The target is a putative toxin of the PIN family from an Acidobacteriota toxin-antitoxin system, and the sequence used may be one domain of the protein. Its site consisted of a hydrophobic patch on helices and adjoining loops, bordered by acidic side chains.

Target sequence: MRLAVFDTNVIVSAGIKPDGVPARLLMDWVFEGQVQTVTCPSIIEEYREVARRPKFARYGFPPLWLEFLIEESLQLPDPRISWRQGPDPADIQFLTLAHISGAWLVTGNVRDFPEDIRQDVTVISPAGYLGHLIQG

Starting minibinder, 89 residues: MTIEEVKRKLRKLAAMAREILEELREFKKKVPVKEDEDGRLISFDARTPEEEREGNYIGAKIDQLFELVGRYERKLERLEKEEKRREGQ

Folding the sequences together gives this model.
Amino acid sequence: MRLAVFDTNVIVSAGIKPDGVPARLLMDWVFEGQVQTVTCPSIIEEYREVARRPKFARYGFPPLWLEFLIEESLQLPDPRISWRQGPDPADIQFLTLAHISGAWLVTGNVRDFPEDIRQDVTVISPAGYLGHLIQG
Amino acid sequence: MTIEEVKRKLRKLAAMAREILEELREFKKKVPVKEDEDGRLISFDARTPEEEREGNYIGAKIDQLFELVGRYERKLERLEKEEKRREGQ
Repeated sequence: MRLAVFDTNVIVSAGIKPDGVPARLLMDWVFEGQVQTVTCPSIIEEYREVARRPKFARYGFPPLWLEFLIEESLQLPDPRISWRQGPDPADIQFLTLAHISGAWLVTGNVRDFPEDIRQDVTVISPAGYLGHLIQG
Repeated sequence: MTIEEVKRKLRKLAAMAREILEELREFKKKVPVKEDEDGRLISFDARTPEEEREGNYIGAKIDQLFELVGRYERKLERLEKEEKRREGQ
């Protein structure tokens, strides 16, 4: 089973562009049982907080599928985060969860995760991940 | 996915559906709406910005519910037909 941690920007992009690559990853792969989403309480709270921001209300946020995604996710405890892993604590939580779970980190901003902080985590764009999934 | 896994997902969606349908029922008490024959929210006559946001929120959730339920119902139908063929052969 393929495991993925989704950066919040992928979740937001999926709701804004229902025909886009992030939405396709969720509808055609995650909800079809081909990819297992991994979450933790801090990431779940970030998803919910960002989805409730007024600027997204016109897209029907928070989307119903977000709560379904959360309920279907492999929910782990918040990982311990080392201050040495990077400058942004929020970004470190995604990397650390992906590291301890053996998941890939899928993000719209790969540059937010420079190679020197990734350790053994594969960090990939939504388009790159979709290409990987299609090839097998 | 197995037949039982698909059924479990449909049960989760049914629970979410009951909640959003209650929200729609409360919304309809204060805002005139138009629904299609399947229960989708087609339009509503909001009088305030708050009503406009609420109607858009409810409508989007109903549309998302129908999409997810439809995907799983079609998958369940295929899996059940495949199981009957194997049992009959």

The target's Met27, Phe31, Leu64, Trp65 and Phe68 formed the patch, with Asp28, Glu32, Glu67, Glu71 and Glu72 around it and a loop from Arg58 to Pro63 alongside. The binder met this surface with two helices. Each design introduced substitutions into the binder, starting from the best design so far, and was compared with that design. All structures and outcomes here were predicted by computer modelling and, though plausible, have not been tested experimentally.

## Design 1: p.Lys9Arg

Lys9, on the binder's first helix, lay against target Phe68 and formed a salt bridge with Glu72. With arginine in its place, the design ranked about the same and was not kept. Arg9 preserved both interactions, packed against Glu72 and reached the backbone of target Phe31 with a hydrogen bond, but the extra contacts brought no evident benefit.

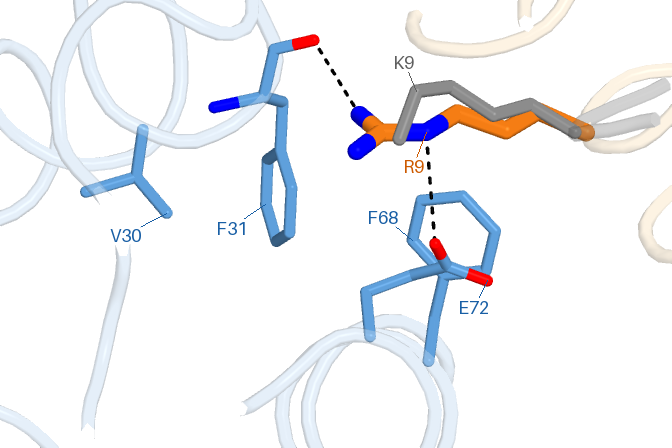
Binder p.Lys9Arg, with the old side chain in gray, the new one in orange and target Val30, Phe31, Phe68 and Glu72 in blue. Here and below, any dashes link polar atoms that lie close in one sampled model; the text goes by what most predictions agree on, which may be fewer bonds.

## Design 2: p.Lys12Arg

One turn along, arginine replaced binder Lys12, which rested on target Glu72 and paired with its charge. The ranking hardly moved, so the starting design remained the best so far. Arg12 held the salt bridge, spread over target Phe68 and Glu71, and hydrogen-bonded to the Glu71 backbone. Polar contacts at this edge may have been worth little because water competes for them.

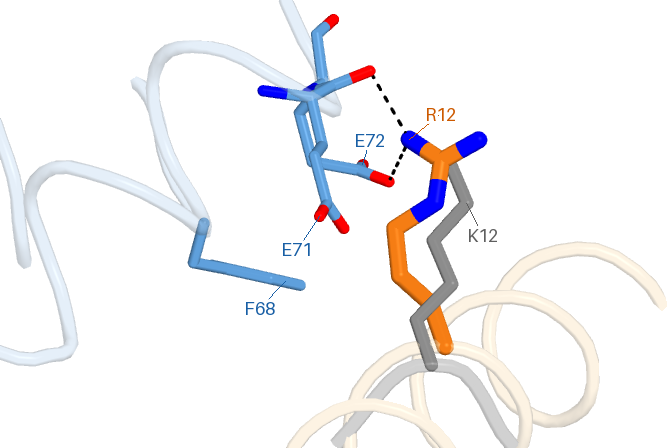
Binder p.Lys12Arg beside target Phe68, Glu71 and Glu72.

## Design 3: p.Lys61Tyr

On the binder's second helix, Lys61 leaned on target Leu64. Changing it to tyrosine made the design rank worse, and it was dropped. Tyr61 still touched Leu64 but found no new partner. Elsewhere, binder Arg53 met target Ala57 and binder Glu67 left target Met27, which suggested that the bulky ring had nudged the helix.

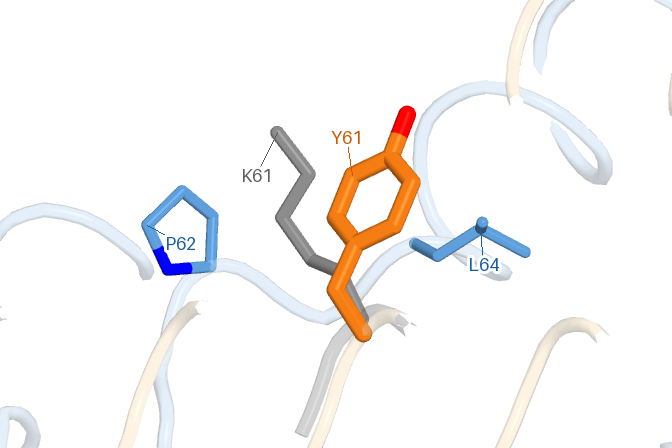
Binder p.Lys61Tyr with target Pro62 and Leu64.

## Design 4: p.Glu67Trp

Tryptophan was substituted for binder Glu67, a neighbour of target Met27. This design ranked worse and was set aside. Trp67 lay against Met27, but the binder's Leu68 and Arg71 both lost their packing on that methionine. The large indole probably displaced useful contacts instead of adding to them.

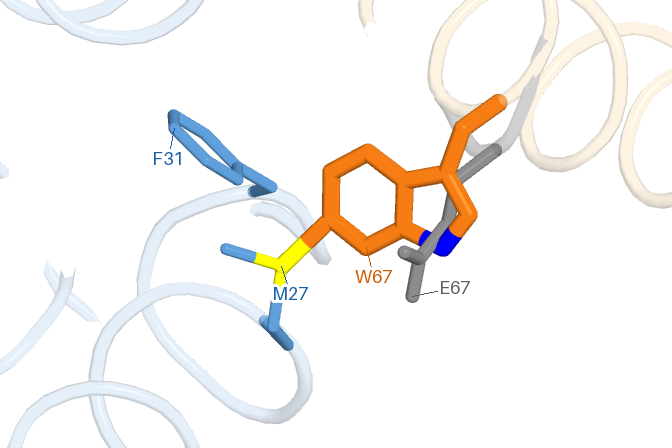
Binder p.Glu67Trp near target Met27 and Phe31.

## Design 5: p.Arg71Leu

Binder Arg71 formed salt bridges with target Asp28 and Glu32, and it both packed against Met27 and hydrogen-bonded to its backbone. Leucine here left the ranking essentially unchanged and was not adopted. Leu71 gave up the polar interactions and sat on target Met27 and Phe31, while binder Arg78 took up a salt bridge with target Glu32. Nonpolar packing and the replacement charge pair may have offset the losses.

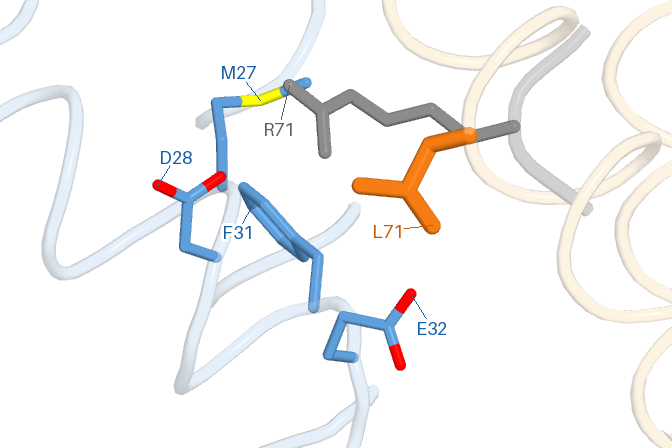
Binder p.Arg71Leu among target Met27, Asp28, Phe31 and Glu32.

## Design 6: p.Leu68Asn

Binder Leu68 sat amid target Met27, Phe31, Trp65 and Phe68 and was exchanged for asparagine, which is similar in size but polar. The result ranked far worse and was discarded. Asn68 only grazed target Leu64 and Trp65, and the binder shifted on the target. An amide is costly to bury without hydrogen-bond partners, so the substitution likely removed a central hydrophobic anchor.

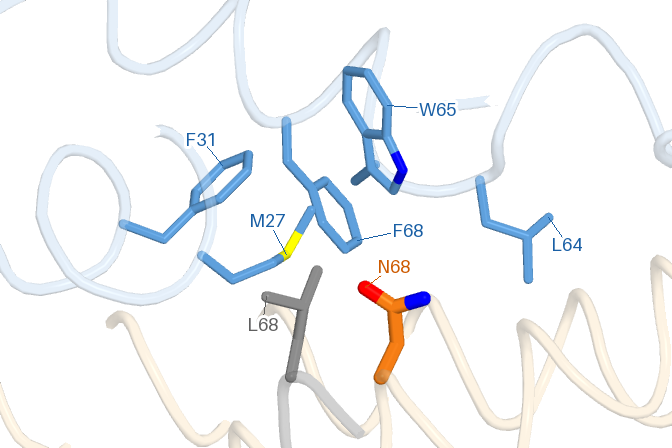
Binder p.Leu68Asn with target Met27, Phe31, Leu64, Trp65 and Phe68.

## Design 7: p.Lys9Leu, p.Leu13Val, p.Tyr57Glu, p.Ala60Leu

This design altered both helices. On the first, Lys9 and Leu13 had contacted target Phe68, with Lys9 also bridging to Glu72. On the second, Tyr57 had covered target Phe61 and Pro62, and Ala60 had skimmed target Gly60. The combination ranked far worse and went no further.

The binder could not be placed reliably, so its new contacts were unknown. Less packing on target Phe68, a lost salt bridge and more negative charge facing an acidic site were all possible causes, but no single substitution could be blamed.

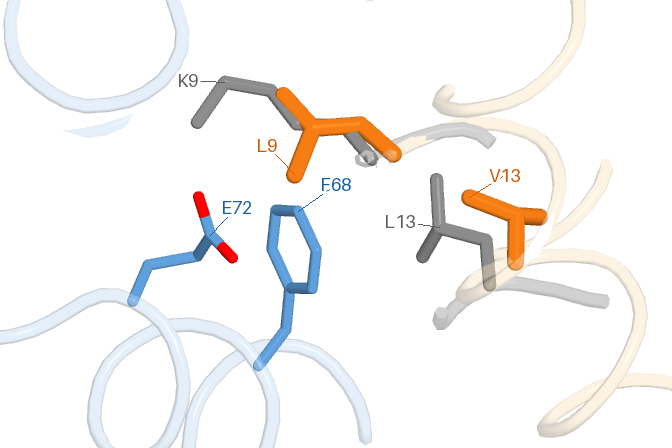
Binder p.Lys9Leu and p.Leu13Val, laid onto the earlier design's pose, with target Phe68 and Glu72.

## Design 8: p.Lys12Ile

Isoleucine took the place of binder Lys12, the salt-bridge partner of target Glu72. The design ranked roughly level with the start, which stayed the best so far. Ile12 settled against target Phe68 and Glu71, apparently trading a charge pair for packing of similar value.

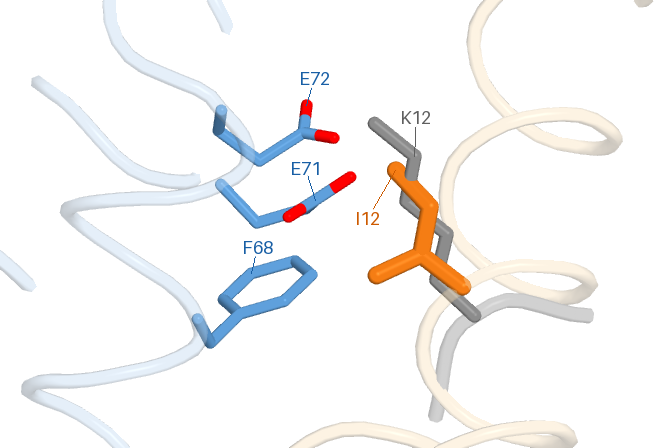
Binder p.Lys12Ile next to target Phe68, Glu71 and Glu72.

## Design 9: p.Met16Ile

Met16 of the first binder helix stretched across target Leu64, Glu67, Phe68 and Glu71. The isoleucine version ranked worse and was not kept. Ile16 lost Leu64 while retaining the other partners, probably because a shorter, β-branched side chain could not match the flexible reach of methionine.

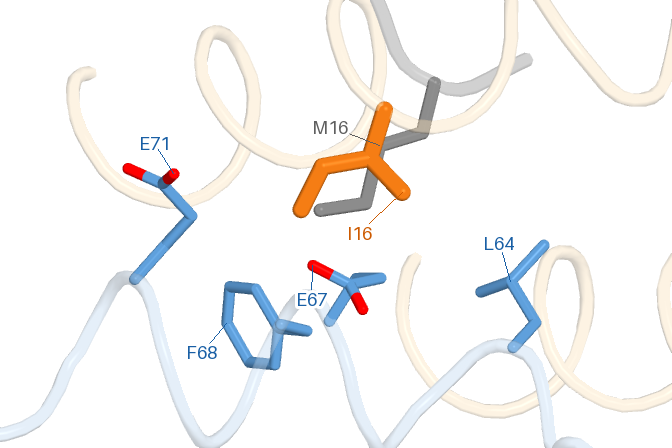
Binder p.Met16Ile with target Leu64, Glu67, Phe68 and Glu71.

## Design 10: p.Tyr57Arg

Binder Tyr57, which lay on Phe61 and Pro62 of the target loop, became arginine. The design ranked better and became the best so far. Arg57 ran along target Gly60 and Phe61, and binder Arg53 came into contact with target Ala57. A flexible side chain may have followed the loop more easily than a rigid ring. The new charge formed no salt bridge with the target.

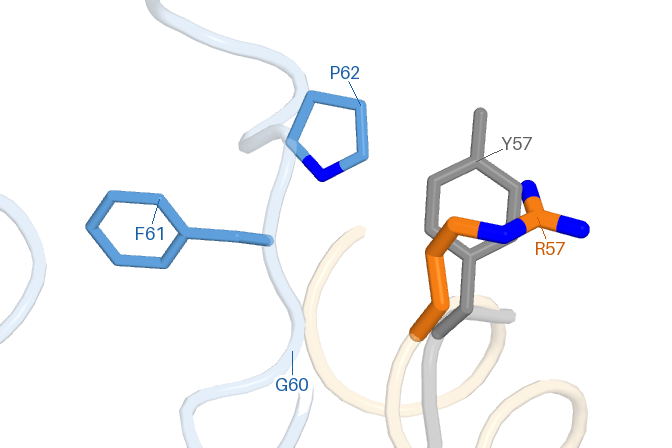
Binder p.Tyr57Arg beside target Gly60, Phe61 and Pro62.

## Design 11: p.Arg53Leu

With Arg57 in place, leucine replaced binder Arg53, which now touched target Ala57. This ranked better, and both substitutions were carried forward. Leu53 had the same partner, so the contacts alone did not explain the gain. Leucine plausibly suited the alanine's methyl group, and it may also have relieved repulsion from binder Arg57 one turn away.

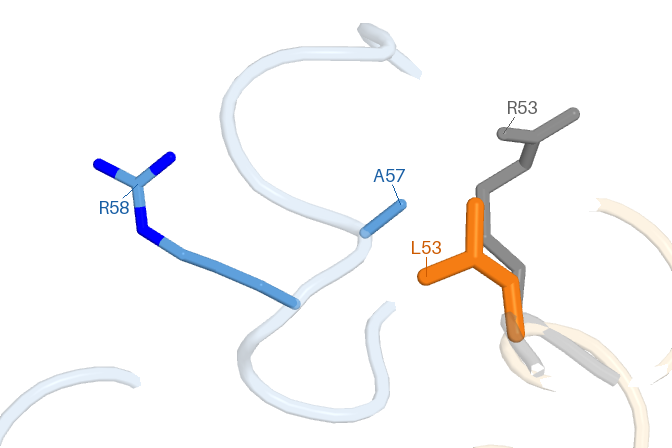
Binder p.Arg53Leu with target Ala57 and Arg58.

## Design 12: p.Gln64Tyr

Binder Gln64 fitted against target Pro63, Leu64 and Trp65 and hydrogen-bonded to the Leu64 backbone. With tyrosine there, the design ranked far worse than design 11 and was rejected. Tyr64 kept those neighbours, reached target Met27 and hydrogen-bonded to Trp65, but the bond to the Leu64 backbone was gone. Binder Lys9 also came off target Phe68. The added contacts apparently could not replace a well-placed amide.

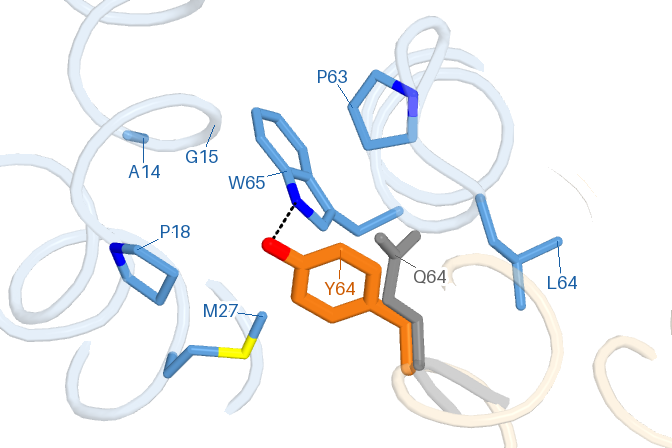
Binder p.Gln64Tyr with target residues including Met27, Pro63, Leu64 and Trp65.

## Design 13: p.Leu13His, p.Leu53Gln, p.Glu67Asp, p.Arg71Val

Before these substitutions, binder Leu13, Leu53 and Glu67 rested on target Phe68, Ala57 and Met27, respectively, and binder Arg71 engaged target Met27, Asp28 and Glu32. Together they gave a design that ranked far worse, and none was retained.

His13 scarcely reached target Phe68, while Gln53 and Asp67 had no lasting contact with the target. Val71 packed against target Met27 and Phe31 without the former salt bridges. Making two hydrophobic contact residues polar probably contributed, although the individual effects could not be separated.

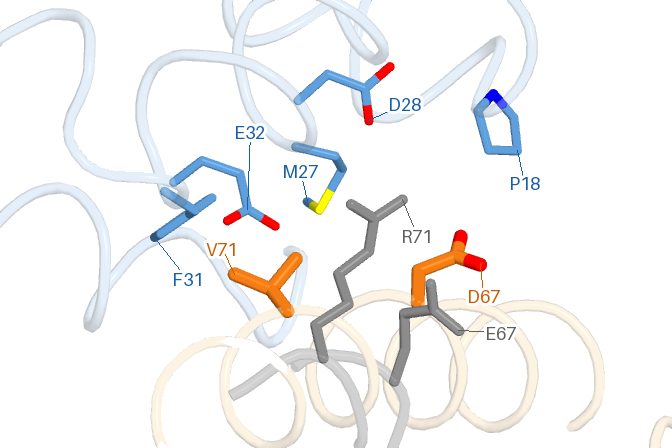
Binder p.Arg71Val and p.Glu67Asp with target Pro18, Met27, Asp28, Phe31 and Glu32.

## Design 14: p.Lys9Arg

Arginine was tried again at binder position 9, this time in design 11, where lysine still contacted target Phe68 and Glu72. There was no appreciable change in rank, and design 11 stood. Arg9 again added a hydrogen bond to the backbone of target Phe31. Binder Glu5 also came close to target Glu72, and their like charges may have cancelled any small gain.

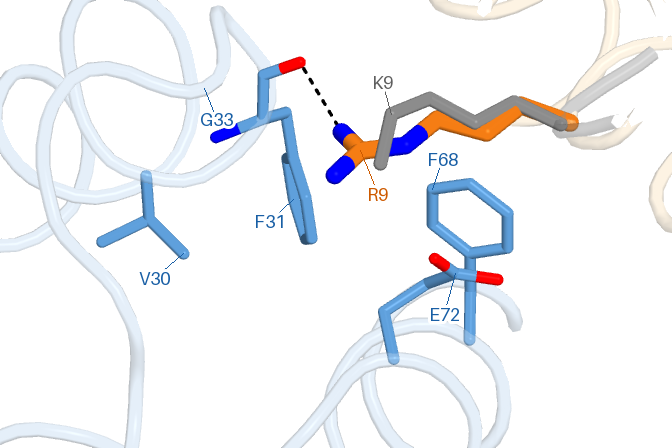
Binder p.Lys9Arg near target Val30, Phe31, Gly33, Phe68 and Glu72.

## Design 15: p.Gln64Trp

Tryptophan was placed at binder position 64, where glutamine had bonded to the target backbone beside Pro63, Leu64 and Trp65. It ranked far worse and was abandoned. Trp64 contacted target Met27, Leu64 and Trp65 but made no hydrogen bond to the target. Taken with the tyrosine result, this suggested that the position needed a slim side chain able to satisfy the backbone at the start of the target helix.

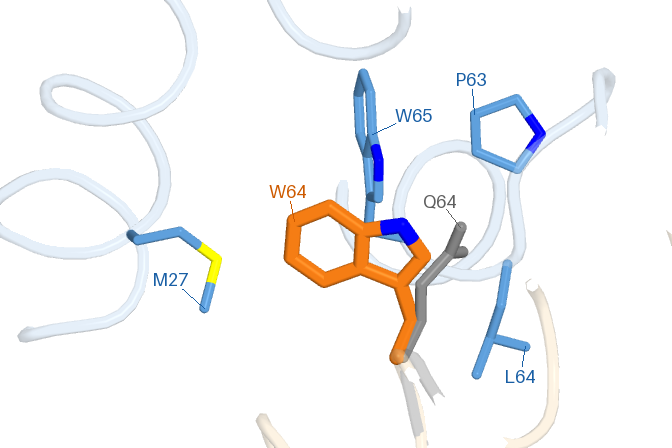
Binder p.Gln64Trp among target Met27, Pro63, Leu64 and Trp65.

## Design 16: p.Lys12Leu

In the best design so far, binder Lys12 paired with target Glu72 and hydrogen-bonded to the Glu71 backbone. A design with leucine instead ranked about equally and was not taken forward. Leu12 lay across target Phe68, Glu71 and Glu72 without either polar interaction. As with isoleucine, packing seemed to compensate for the missing charge.

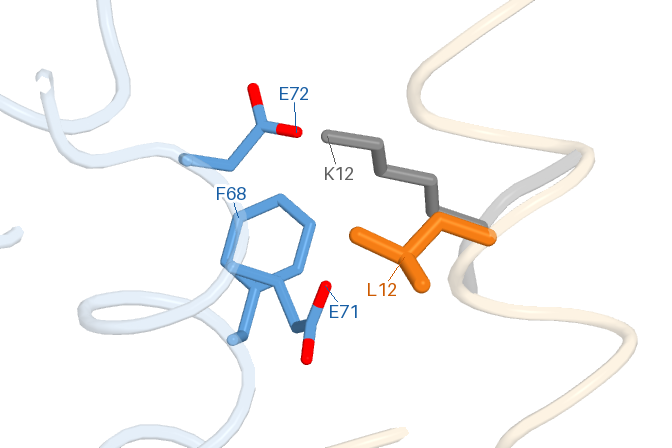
Binder p.Lys12Leu beside target Phe68, Glu71 and Glu72.

## Design 17: p.Ala60Ser

Binder Ala60, in glancing contact with target Gly60, was changed to serine. The ranking was much the same, leaving design 11 in place. Ser60 only brushed target Tyr59 and Gly60, and its hydroxyl found no hydrogen-bond partner on the target, which may be why it mattered so little.

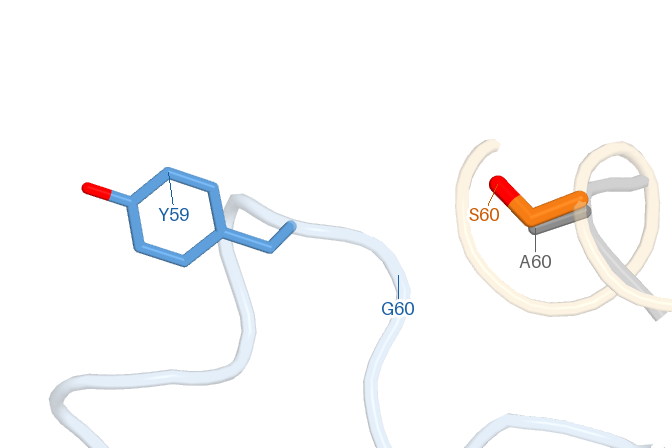
Binder p.Ala60Ser near target Tyr59 and Gly60.

## Design 18: p.Lys9Arg, p.Lys12Leu, p.Asn56Ile, p.Lys61His

Binder Lys9 and Lys12 had both paired with target Glu72, the former also touching Phe68 and the latter the Glu71 backbone. On the second helix, Asn56 had no stable target contact, and Lys61 leaned on target Leu64. With all four replaced, the design ranked better than design 11 and succeeded it.

His61 hydrogen-bonded to the backbone of target Pro62 and Leu64 and packed against Pro63 and Leu64, while Ile56 lightly skirted the target from Ala57 to Gly60. Arg9 again bonded to the backbone of target Phe31 and kept the Glu72 salt bridge, and Leu12 covered target Phe68 and Glu71. The first-helix substitutions had each been neutral alone, which made the new bonds of His61 an attractive explanation. However, neither His61 nor Ile56 was tested separately, and the gain may have depended on the combination.

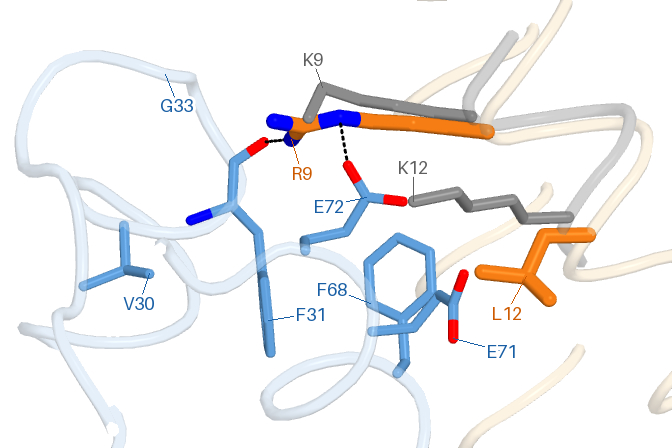
Binder p.Lys9Arg and p.Lys12Leu with target residues including Phe31, Phe68, Glu71 and Glu72.

## The resulting binder

Design 18 was the best overall. It carried p.Lys9Arg, p.Lys12Leu, p.Arg53Leu, p.Asn56Ile, p.Tyr57Arg and p.Lys61His, ranked far better than the start, and had a confidently predicted interface.

Final sequence: MTIEEVKRRLRLLAAMAREILEELREFKKKVPVKEDEDGRLISFDARTPEEELEGIRIGAHIDQLFELVGRYERKLERLEKEEKRREGQ

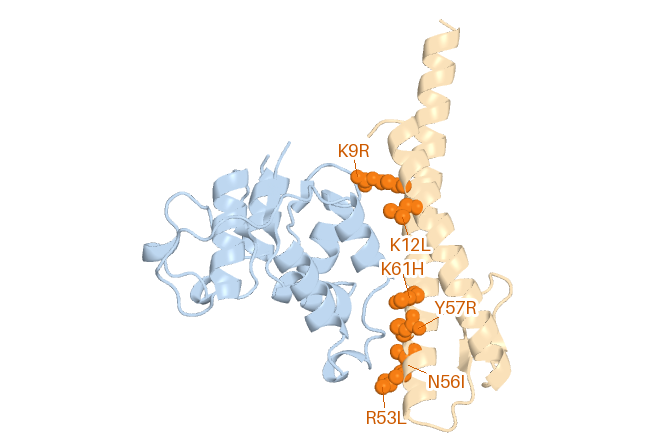
The final complex, with the target in pale blue, the binder in pale orange and the side chains that differ from the start as orange spheres.

## What the predictions favored

At the centre, the predictions favored nonpolar binder side chains: Leu68 on the target patch around Met27 and Phe31, Leu13 on target Phe68, and a long, flexible Met16 reaching target Leu64. Along the target loop, they favored Gln64 for its backbone hydrogen bonding, together with Arg57 and Leu53, each of which helped as a single substitution. Binder His61 and Ile56 were supported only as part of a combination.

The acidic border was more permissive. Binder position 9 accepted lysine or arginine, position 12 accepted positive or aliphatic side chains, and position 71 accepted arginine or leucine, so an extra polar contact there did not in itself improve a design. The changes to avoid in the binder, according to the predictions, were a polar residue such as asparagine at 68, a shorter branched one at 16, tyrosine at 61, tryptophan at 67 and, above all among the rings, a large aromatic in place of Gln64.